# A nanobody against a glycine-lined site on a bacterial thioesterase

The residue that stands out at this site is E131, an acidic side chain beside P130 on a helix of the target. Most of the surface around it is small or greasy: G42, G43, G47, A134 and G135, with L48 close by. A binder here has to settle against a surface with few side chains to grip, while dealing with a negative charge in its midst.

The target is a bacterial acyl-CoA thioesterase, an enzyme class that splits acyl-CoA into a free acid and coenzyme A; the sequence shown may be one domain of it. The binder is a nanobody. Every structure and every binding effect described here is computed; plausible as they are, none has been measured.

Target sequence: MSTPHTTDFTVSETWLDSFGHVNNARYLEIFEQARWNWLVAGGIDSGLIRSTGIGPVILELTLRFRKELLPRQQFRIHSWCESYRKKILIIQQELRLLDAQGASDELAAEIRLTAGLMDLAERKLIDPPPEWQAGMGVEWEA

Starting binder sequence: QVQLQESGGGLVQAGGSLRLSCAASGSTDNIVFYGWYRQAPGKQREFVAISIARNTAYAGSVKGRFTISRDNAKNTVYLQMNSLEPEDTAVYYCNVYANGRKYWGQGTQVTVSA

Numbering runs sequentially along each chain as shown, not by an antibody scheme.

In the starting model, the binder's CDR2 covers much of the site. I50 lies against P130 and E131, I52 against G42, G43, A134 and G135, and N55 hydrogen-bonds to the backbone of A134. From CDR1, V32 touches G43 and F33 touches E131. From CDR3, Y97 hydrogen-bonds to the backbone of L48, and K102 forms a salt bridge with E131. Each candidate below is compared with the parent sequence, meaning the best design so far.

## The CDR2 isoleucines and the aromatics beside them

The first candidate carries two edits in CDR2, I50->R and I52->P. Mutant I50->R, I52->P; the predicted target binding is greatly diminished. In the parent sequence, both isoleucines make greasy contacts, I50 with P130 and E131, I52 with the glycines and A134. The model finds no reliable placement for the variant, so the new contacts are unknown. A likely reason is the loss of two hydrophobic side chains at once, though the pair can't be separated. The parent sequence stays as it was.

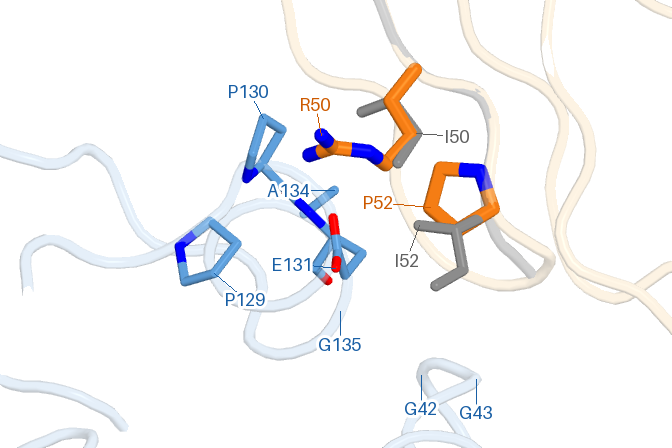
I50->R and I52->P in close-up, with the old side chains gray, the new ones orange and target residues including G42, G43, P130, E131 and A134 blue. Dashes in these pictures mark polar contacts in a single prediction; the text follows the consensus of the predictions, so the two can differ.

The next candidate has a single CDR3 edit, Y97->G. Next to the parent sequence, the Y97->G variant is predicted to bind the target worse. Y97 packs against L48 and hydrogen-bonds to its backbone. Glycine has no side chain to do either, which probably accounts for the drop, although the variant's pose is too uncertain to read. The edit is not kept.

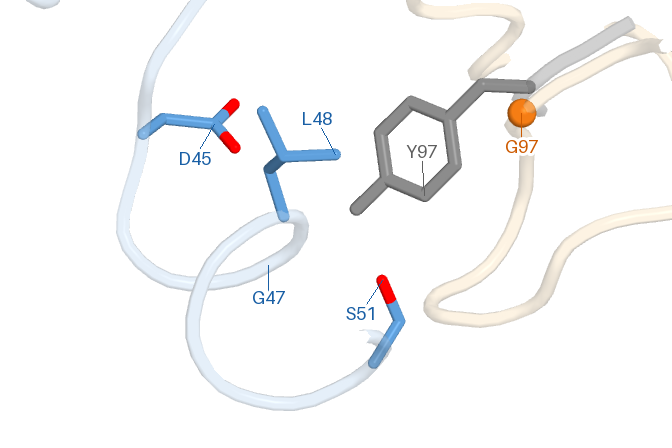
Y97->G in close-up, with target residues D45, G47, L48 and S51.

In CDR1, the edit F33->Y adds one hydroxyl to a ring that rests on E131. Our model estimates that F33->Y strongly diminishes binding. The ring itself is retained, and the variant has no trustworthy pose, so the contacts don't explain why so small a change should cost so much. F33 remains in the parent sequence.

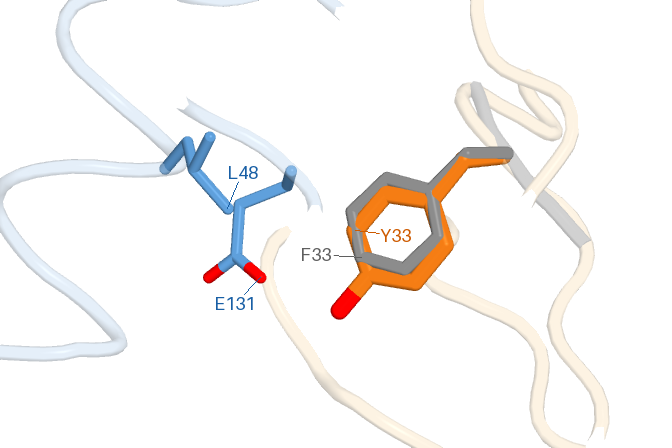
F33->Y in close-up, with target residues L48 and E131.

## The CDR3 tip and the seat of I52

The edit G100->L puts a greasy side chain at the tip of CDR3. With G100->L, the binder is predicted to hold the target more firmly. G100 makes only marginal contact with G47 and S51, whereas L100 packs against both. Y97 now hydrogen-bonds to S51 instead of the backbone of L48, and two contacts disappear: V32 with G43, and the K102 salt bridge with E131. The added hydrophobic surface at the tip plausibly outweighs those losses. L100 is carried forward.

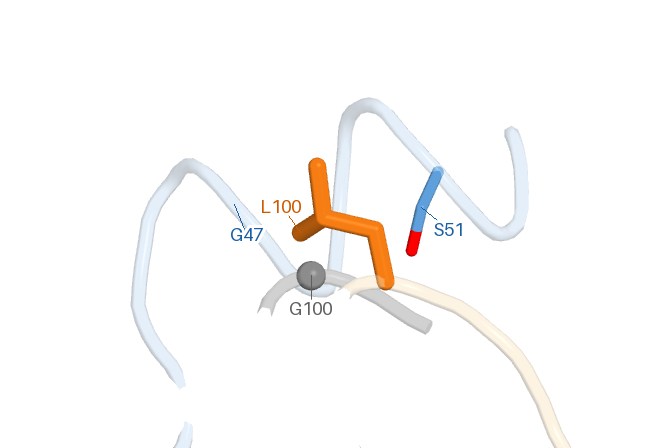
G100->L in close-up, with target residues G47 and S51.

Back in CDR2, I52->V trims the isoleucine by one carbon. I52->V binding outlook: likely negative, by prediction. I52 packs on G43 and A134; V52 keeps A134 but touches G42 in place of G43. Around it, A53 loses G42 and Y97 trades its S51 hydrogen bond for ones to D45 and the backbone of L48, while V32 regains G43. The shorter side chain probably fills the space less well, even though several neighbors gain contacts. I52 stays.

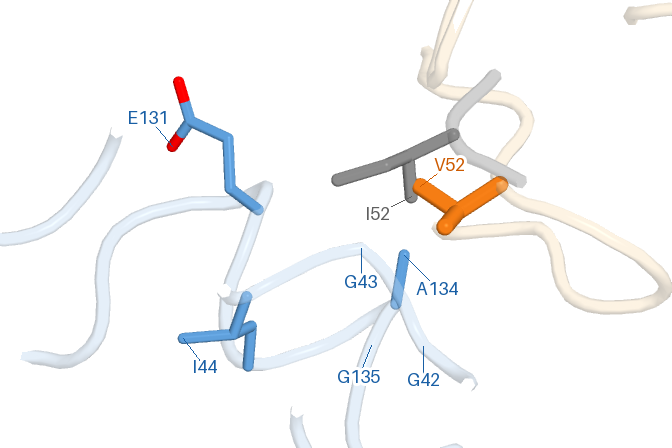
I52->V in close-up, with target residues including G42, G43, E131, A134 and G135.

The edit I52->L tests the same position with a side chain of equal size but different branching. Mutant I52->L; the predicted target binding is greatly diminished. The isoleucine's contacts with G43 and A134 can't be compared with new ones, because the leucine variant has no dependable pose. Since size and greasiness barely change, the shape of the side chain is the likeliest culprit. The parent sequence again keeps I52.

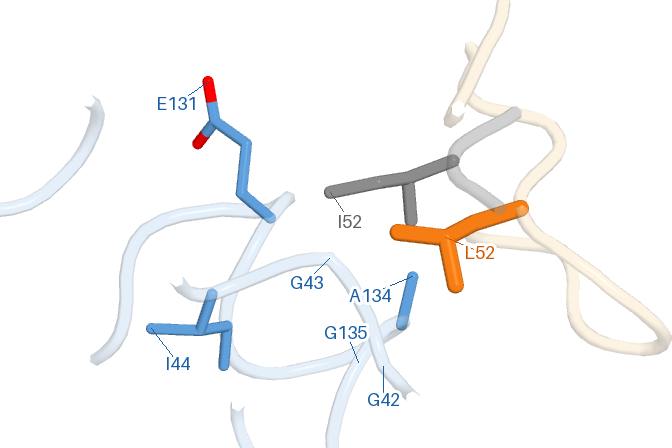
I52->L in close-up, with target residues including G42, G43, E131, A134 and G135.

## The CDR2 turn over A134

Two edits come together next: N55->G in CDR2 and R101->Q in CDR3. Next to the parent sequence, the N55->G, R101->Q variant is predicted to bind the target better. N55 packs on A134 and hydrogen-bonds to its backbone; G55 gives up the bond and nearly all the contact. Position 101 has no steady contact with the target before or after. Meanwhile the neighboring R54 packs on G42 and hydrogen-bonds to the backbone of W38, and V32 regains G43, while Y97 loses S51 and L100 loses G47. Glycine's flexibility may let the turn settle differently, but the two edits can't be credited separately. Both are carried forward.

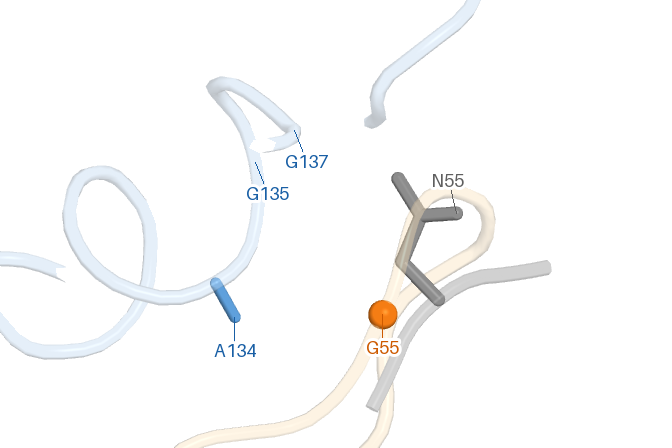
N55->G in close-up, with target residues A134, G135 and G137.

The following candidate fills that turn with an aromatic ring, G55->F, and removes another nearby, Y58->G. Our model estimates that G55->F with Y58->G strongly diminishes binding. In the parent sequence both positions have only glancing contact, G55 with A134 and Y58 with Q133. No reliable pose shows where F55 goes. A bulky ring may simply not fit where glycine sits, but the loss of Y58 could contribute as well. Neither edit is kept.

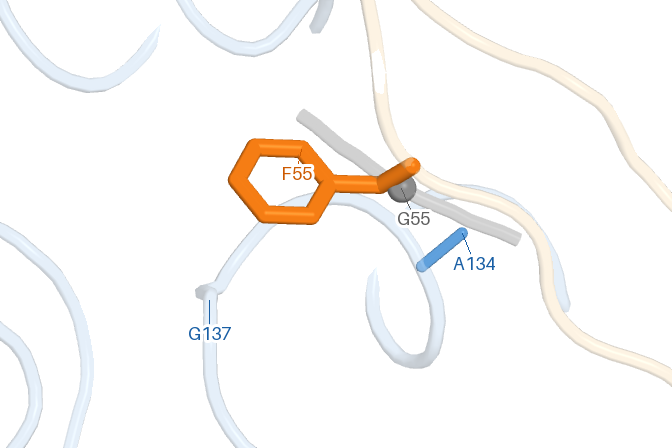
G55->F in close-up, with target residues A134 and G137.

Now I52->L returns, paired with A57->L at the far end of CDR2. With I52->L and A57->L, the binder is predicted to hold the target far less firmly. This time the pose is readable. L52 keeps A134 and gains G135 but leaves G42, G43 and E131; L57 trades A134 for P130 and keeps Q133. I50 no longer reaches P130, and R54 loses both G42 and the backbone of W38, though L100 regains G47. The bulkier leucine at 57 may push the loop out of its seat, but the effect belongs to the pair. The parent sequence is unchanged.

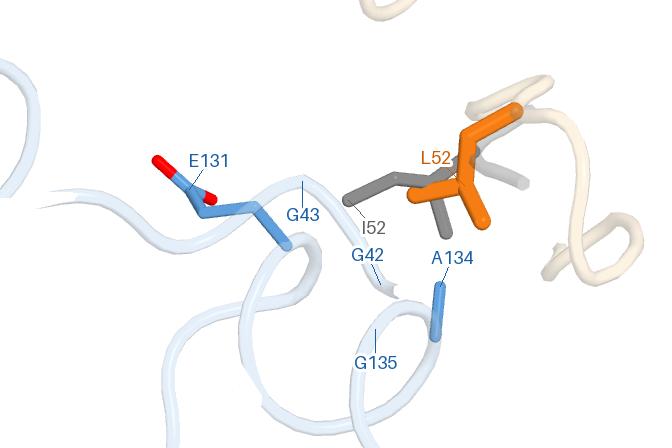
I52->L in close-up, with target residues G42, G43, E131, A134 and G135.

## Two rings and the CDR1 loop

The next candidate moves a hydroxyl in each direction: F33->Y adds one in CDR1, and Y97->F removes one in CDR3. F33->Y, Y97->F binding outlook: likely positive, by prediction. Y33 still rests on E131 but leaves L48. F97 gives up the hydrogen bonds of Y97 to D45 and to the backbone of L48, yet packs on L48 and S51. Elsewhere, R54 gains a backbone-to-backbone hydrogen bond with G42 and L100 regains G47, while I52 loses G42 and K102 loses its salt bridge with E131. A phenyl ring suits the greasy face of L48, which may help. F33->Y looked harmful alone in the earlier background, so its effect seems to depend on context, and this pair doesn't show which edit helps. Both are carried forward.

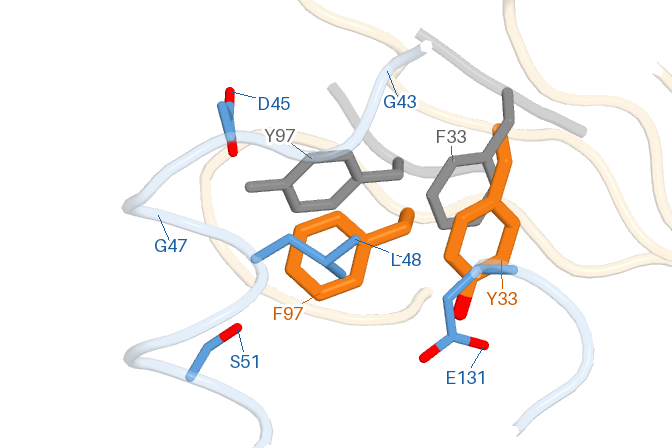
Y97->F and F33->Y in close-up, with target residues including D45, L48, S51 and E131.

In CDR1, V32->P replaces a residue that only grazes G43. Mutant V32->P; the predicted target binding is greatly diminished. So little contact is at stake that its loss can hardly explain the size of the drop, and the variant's pose is unclear. Proline restricts the backbone, so a disturbed CDR1 loop is a reasonable guess. V32 stays.

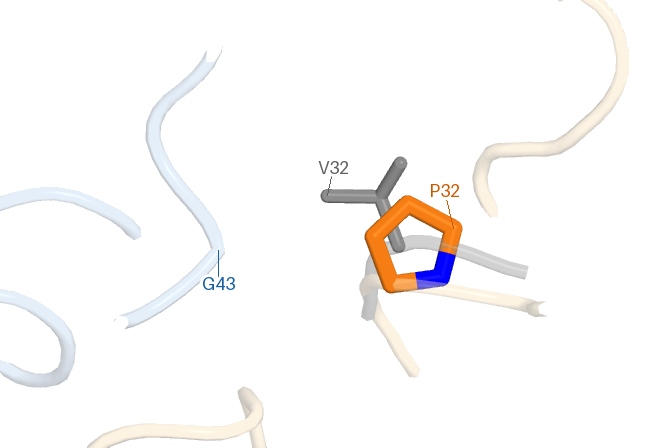
V32->P in close-up, with target residue G43.

## I50 above P130, and the CDR3 tip again

The edit I50->K places a positive charge beside the target's E131. Next to the parent sequence, the I50->K variant is predicted to bind the target far worse. I50 packs on both P130 and E131, and no confident model shows lysine replacing those contacts. An opposite charge might seem welcome near E131, but the likely cost is losing a greasy side chain against P130. The edit is dropped.

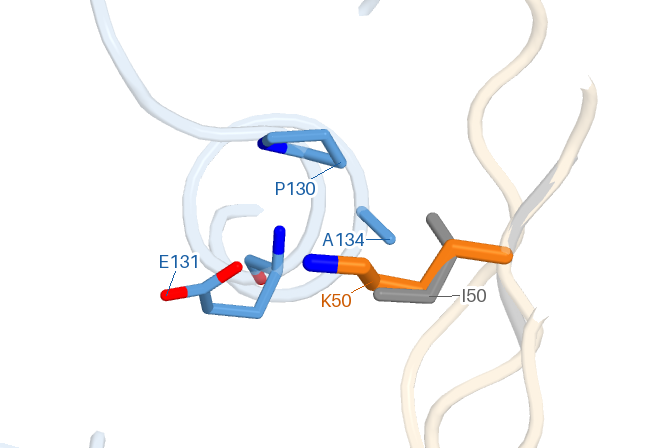
I50->K in close-up, with target residues P130, E131 and A134.

Another pair follows: G55->I in CDR2 and L100->Y in CDR3. Our model estimates that G55->I with L100->Y strongly diminishes binding. G55 barely meets A134, while L100 packs on G47; the variant's own contacts can't be read with any confidence. Added bulk at both positions may be hard to accommodate, but nothing here separates the two. The parent sequence keeps G55 and L100.

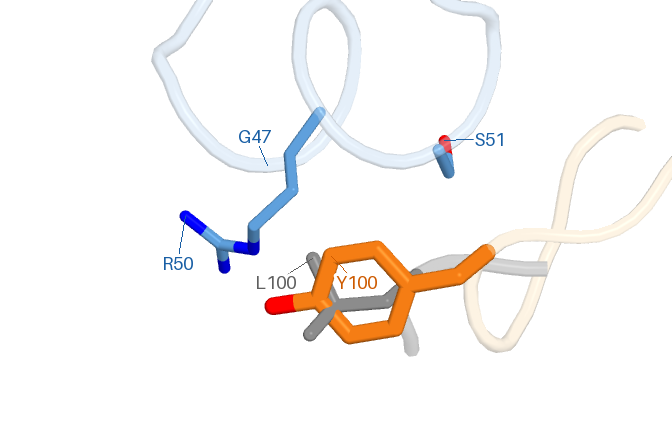
L100->Y in close-up, with target residues G47, R50 and S51.

Two CDR3 edits come next, F97->S and L100->K. With F97->S and L100->K, the binder is predicted to hold the target far less firmly. F97 packs on L48 and S51, and L100 on G47. The variant has no settled pose, but both edits swap greasy side chains for polar ones, which probably weakens the hydrophobic contact with L48 and G47. Neither is kept.

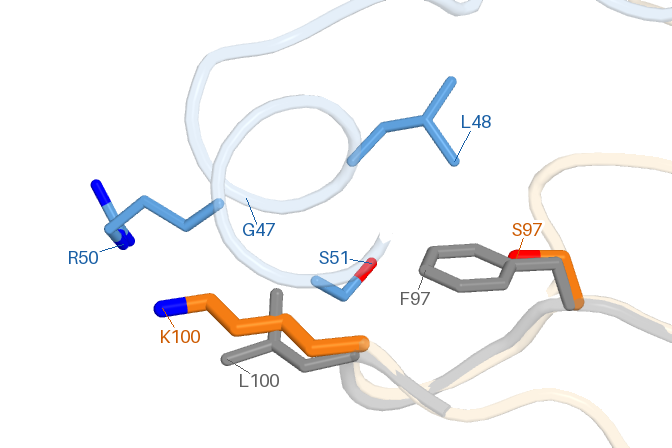
L100->K and F97->S in close-up, with target residues G47, L48, R50 and S51.

## Y33, I52 and the R54 anchor

The candidate with Y33->R and I52->A changes CDR1 and CDR2 together. Y33->R, I52->A binding outlook: likely strongly negative, by prediction. Y33 packs on E131, and I52 on G43 and A134. Arginine could in principle pair with E131, but the model gives no pose to support that. Alanine leaves much less surface to cover the glycines, a plausible part of the loss. The parent sequence holds.

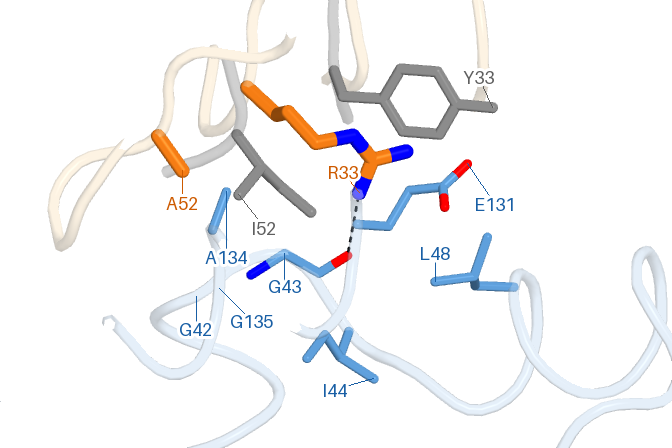
I52->A and Y33->R in close-up, with target residues including G43, L48, E131 and A134.

Next come I50->M and T56->I, both in CDR2. Mutant I50->M, T56->I; the predicted target binding is greatly diminished. At the edited positions little appears to change: M50 still packs on P130 and E131, and I56, like T56, only skims A134. The difference lies next door, where R54 loses its contact with G42 and its hydrogen bonds to the backbones of W38 and G42. The edits may shift the loop that presents R54, though the contacts don't say which is responsible. Both are dropped.

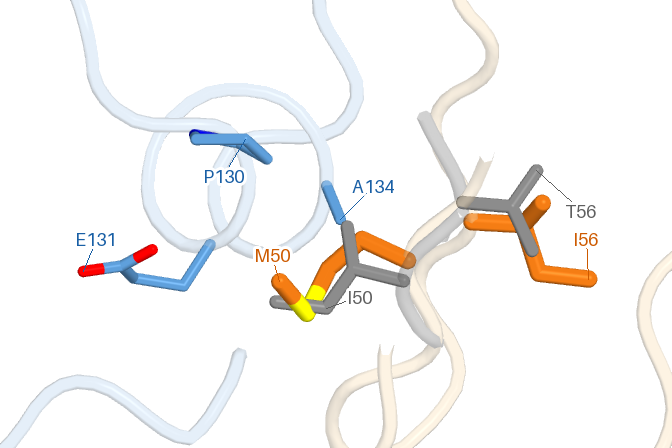
I50->M and T56->I in close-up, with target residues P130, E131 and A134.

The candidate with I52->L and R54->S edits R54 directly. Next to the parent sequence, the I52->L, R54->S variant is predicted to bind the target far worse. R54 hydrogen-bonds through its side chain to the backbones of W38 and G135, bonds backbone to backbone with G42, and packs on G42, G135, M136 and G137. Serine is too short to replace that reach, a likely cause, but I52->L is already costly alone. The parent sequence is retained.

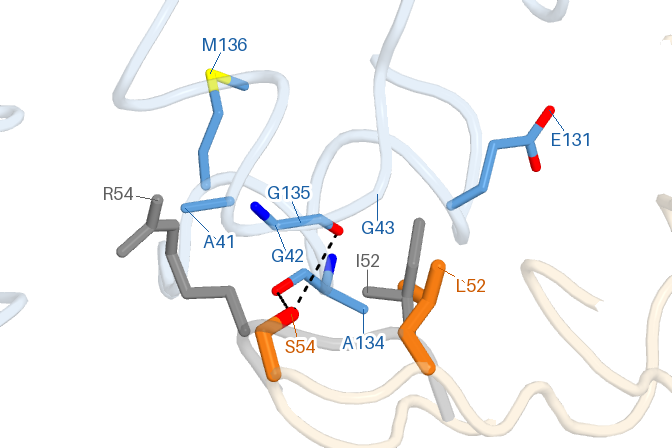
R54->S and I52->L in close-up, with target residues including A41, G42, A134, G135 and M136.

## The complete interface

The best design overall is therefore the one carrying G100->L, N55->G, R101->Q, F33->Y and Y97->F. It is predicted to bind far better than the starting sequence, and its modelled interface is confident. Besides the contacts already described, K63 in the framework forms a salt bridge with the target's E139.

Final binder sequence: QVQLQESGGGLVQAGGSLRLSCAASGSTDNIVYYGWYRQAPGKQREFVAISIARGTAYAGSVKGRFTISRDNAKNTVYLQMNSLEPEDTAVYYCNVFANLQKYWGQGTQVTVSA

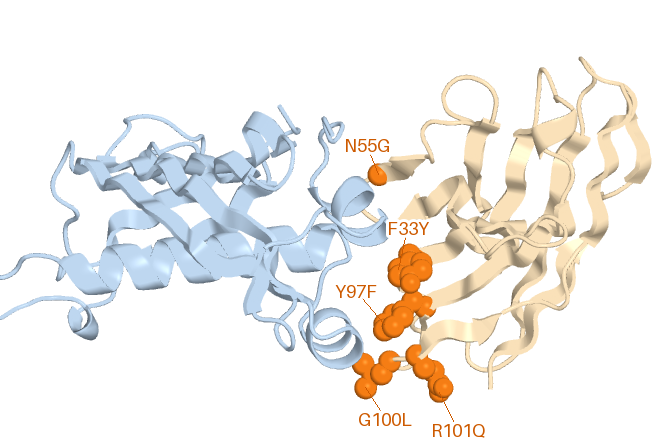
The whole final complex, with the target pale blue, the binder pale orange and the side chains that differ from the start shown as orange spheres.

## What this target wants from a binder

The predictions favor a greasy, closely shaped CDR2. Position 52 wants isoleucine: valine and leucine each look worse alone, and proline and alanine fare badly in combinations. Position 50 also favors isoleucine, against P130 and E131. Lysine there is costly alone, so the nearby acid is no invitation to put a positive charge at this spot; arginine and methionine also do poorly, but only alongside other edits.

R54 appears to be the main polar anchor, reaching backbone groups that the glycine-rich surface leaves available. The evidence for keeping it is indirect, since its replacement came with I52->L. Beside it, position 55 seems to prefer glycine over bulk, again judged only from paired edits.

In CDR3, leucine at 100 is the clearest single gain, and tyrosine or lysine there should be treated with caution. Position 97 wants an aromatic ring over L48; glycine is predicted to be worse, and phenylalanine serves well in the final background. Position 33 also holds a ring, against E131, but whether tyrosine or phenylalanine is better depends on its surroundings. In CDR1, proline at 32 is best avoided.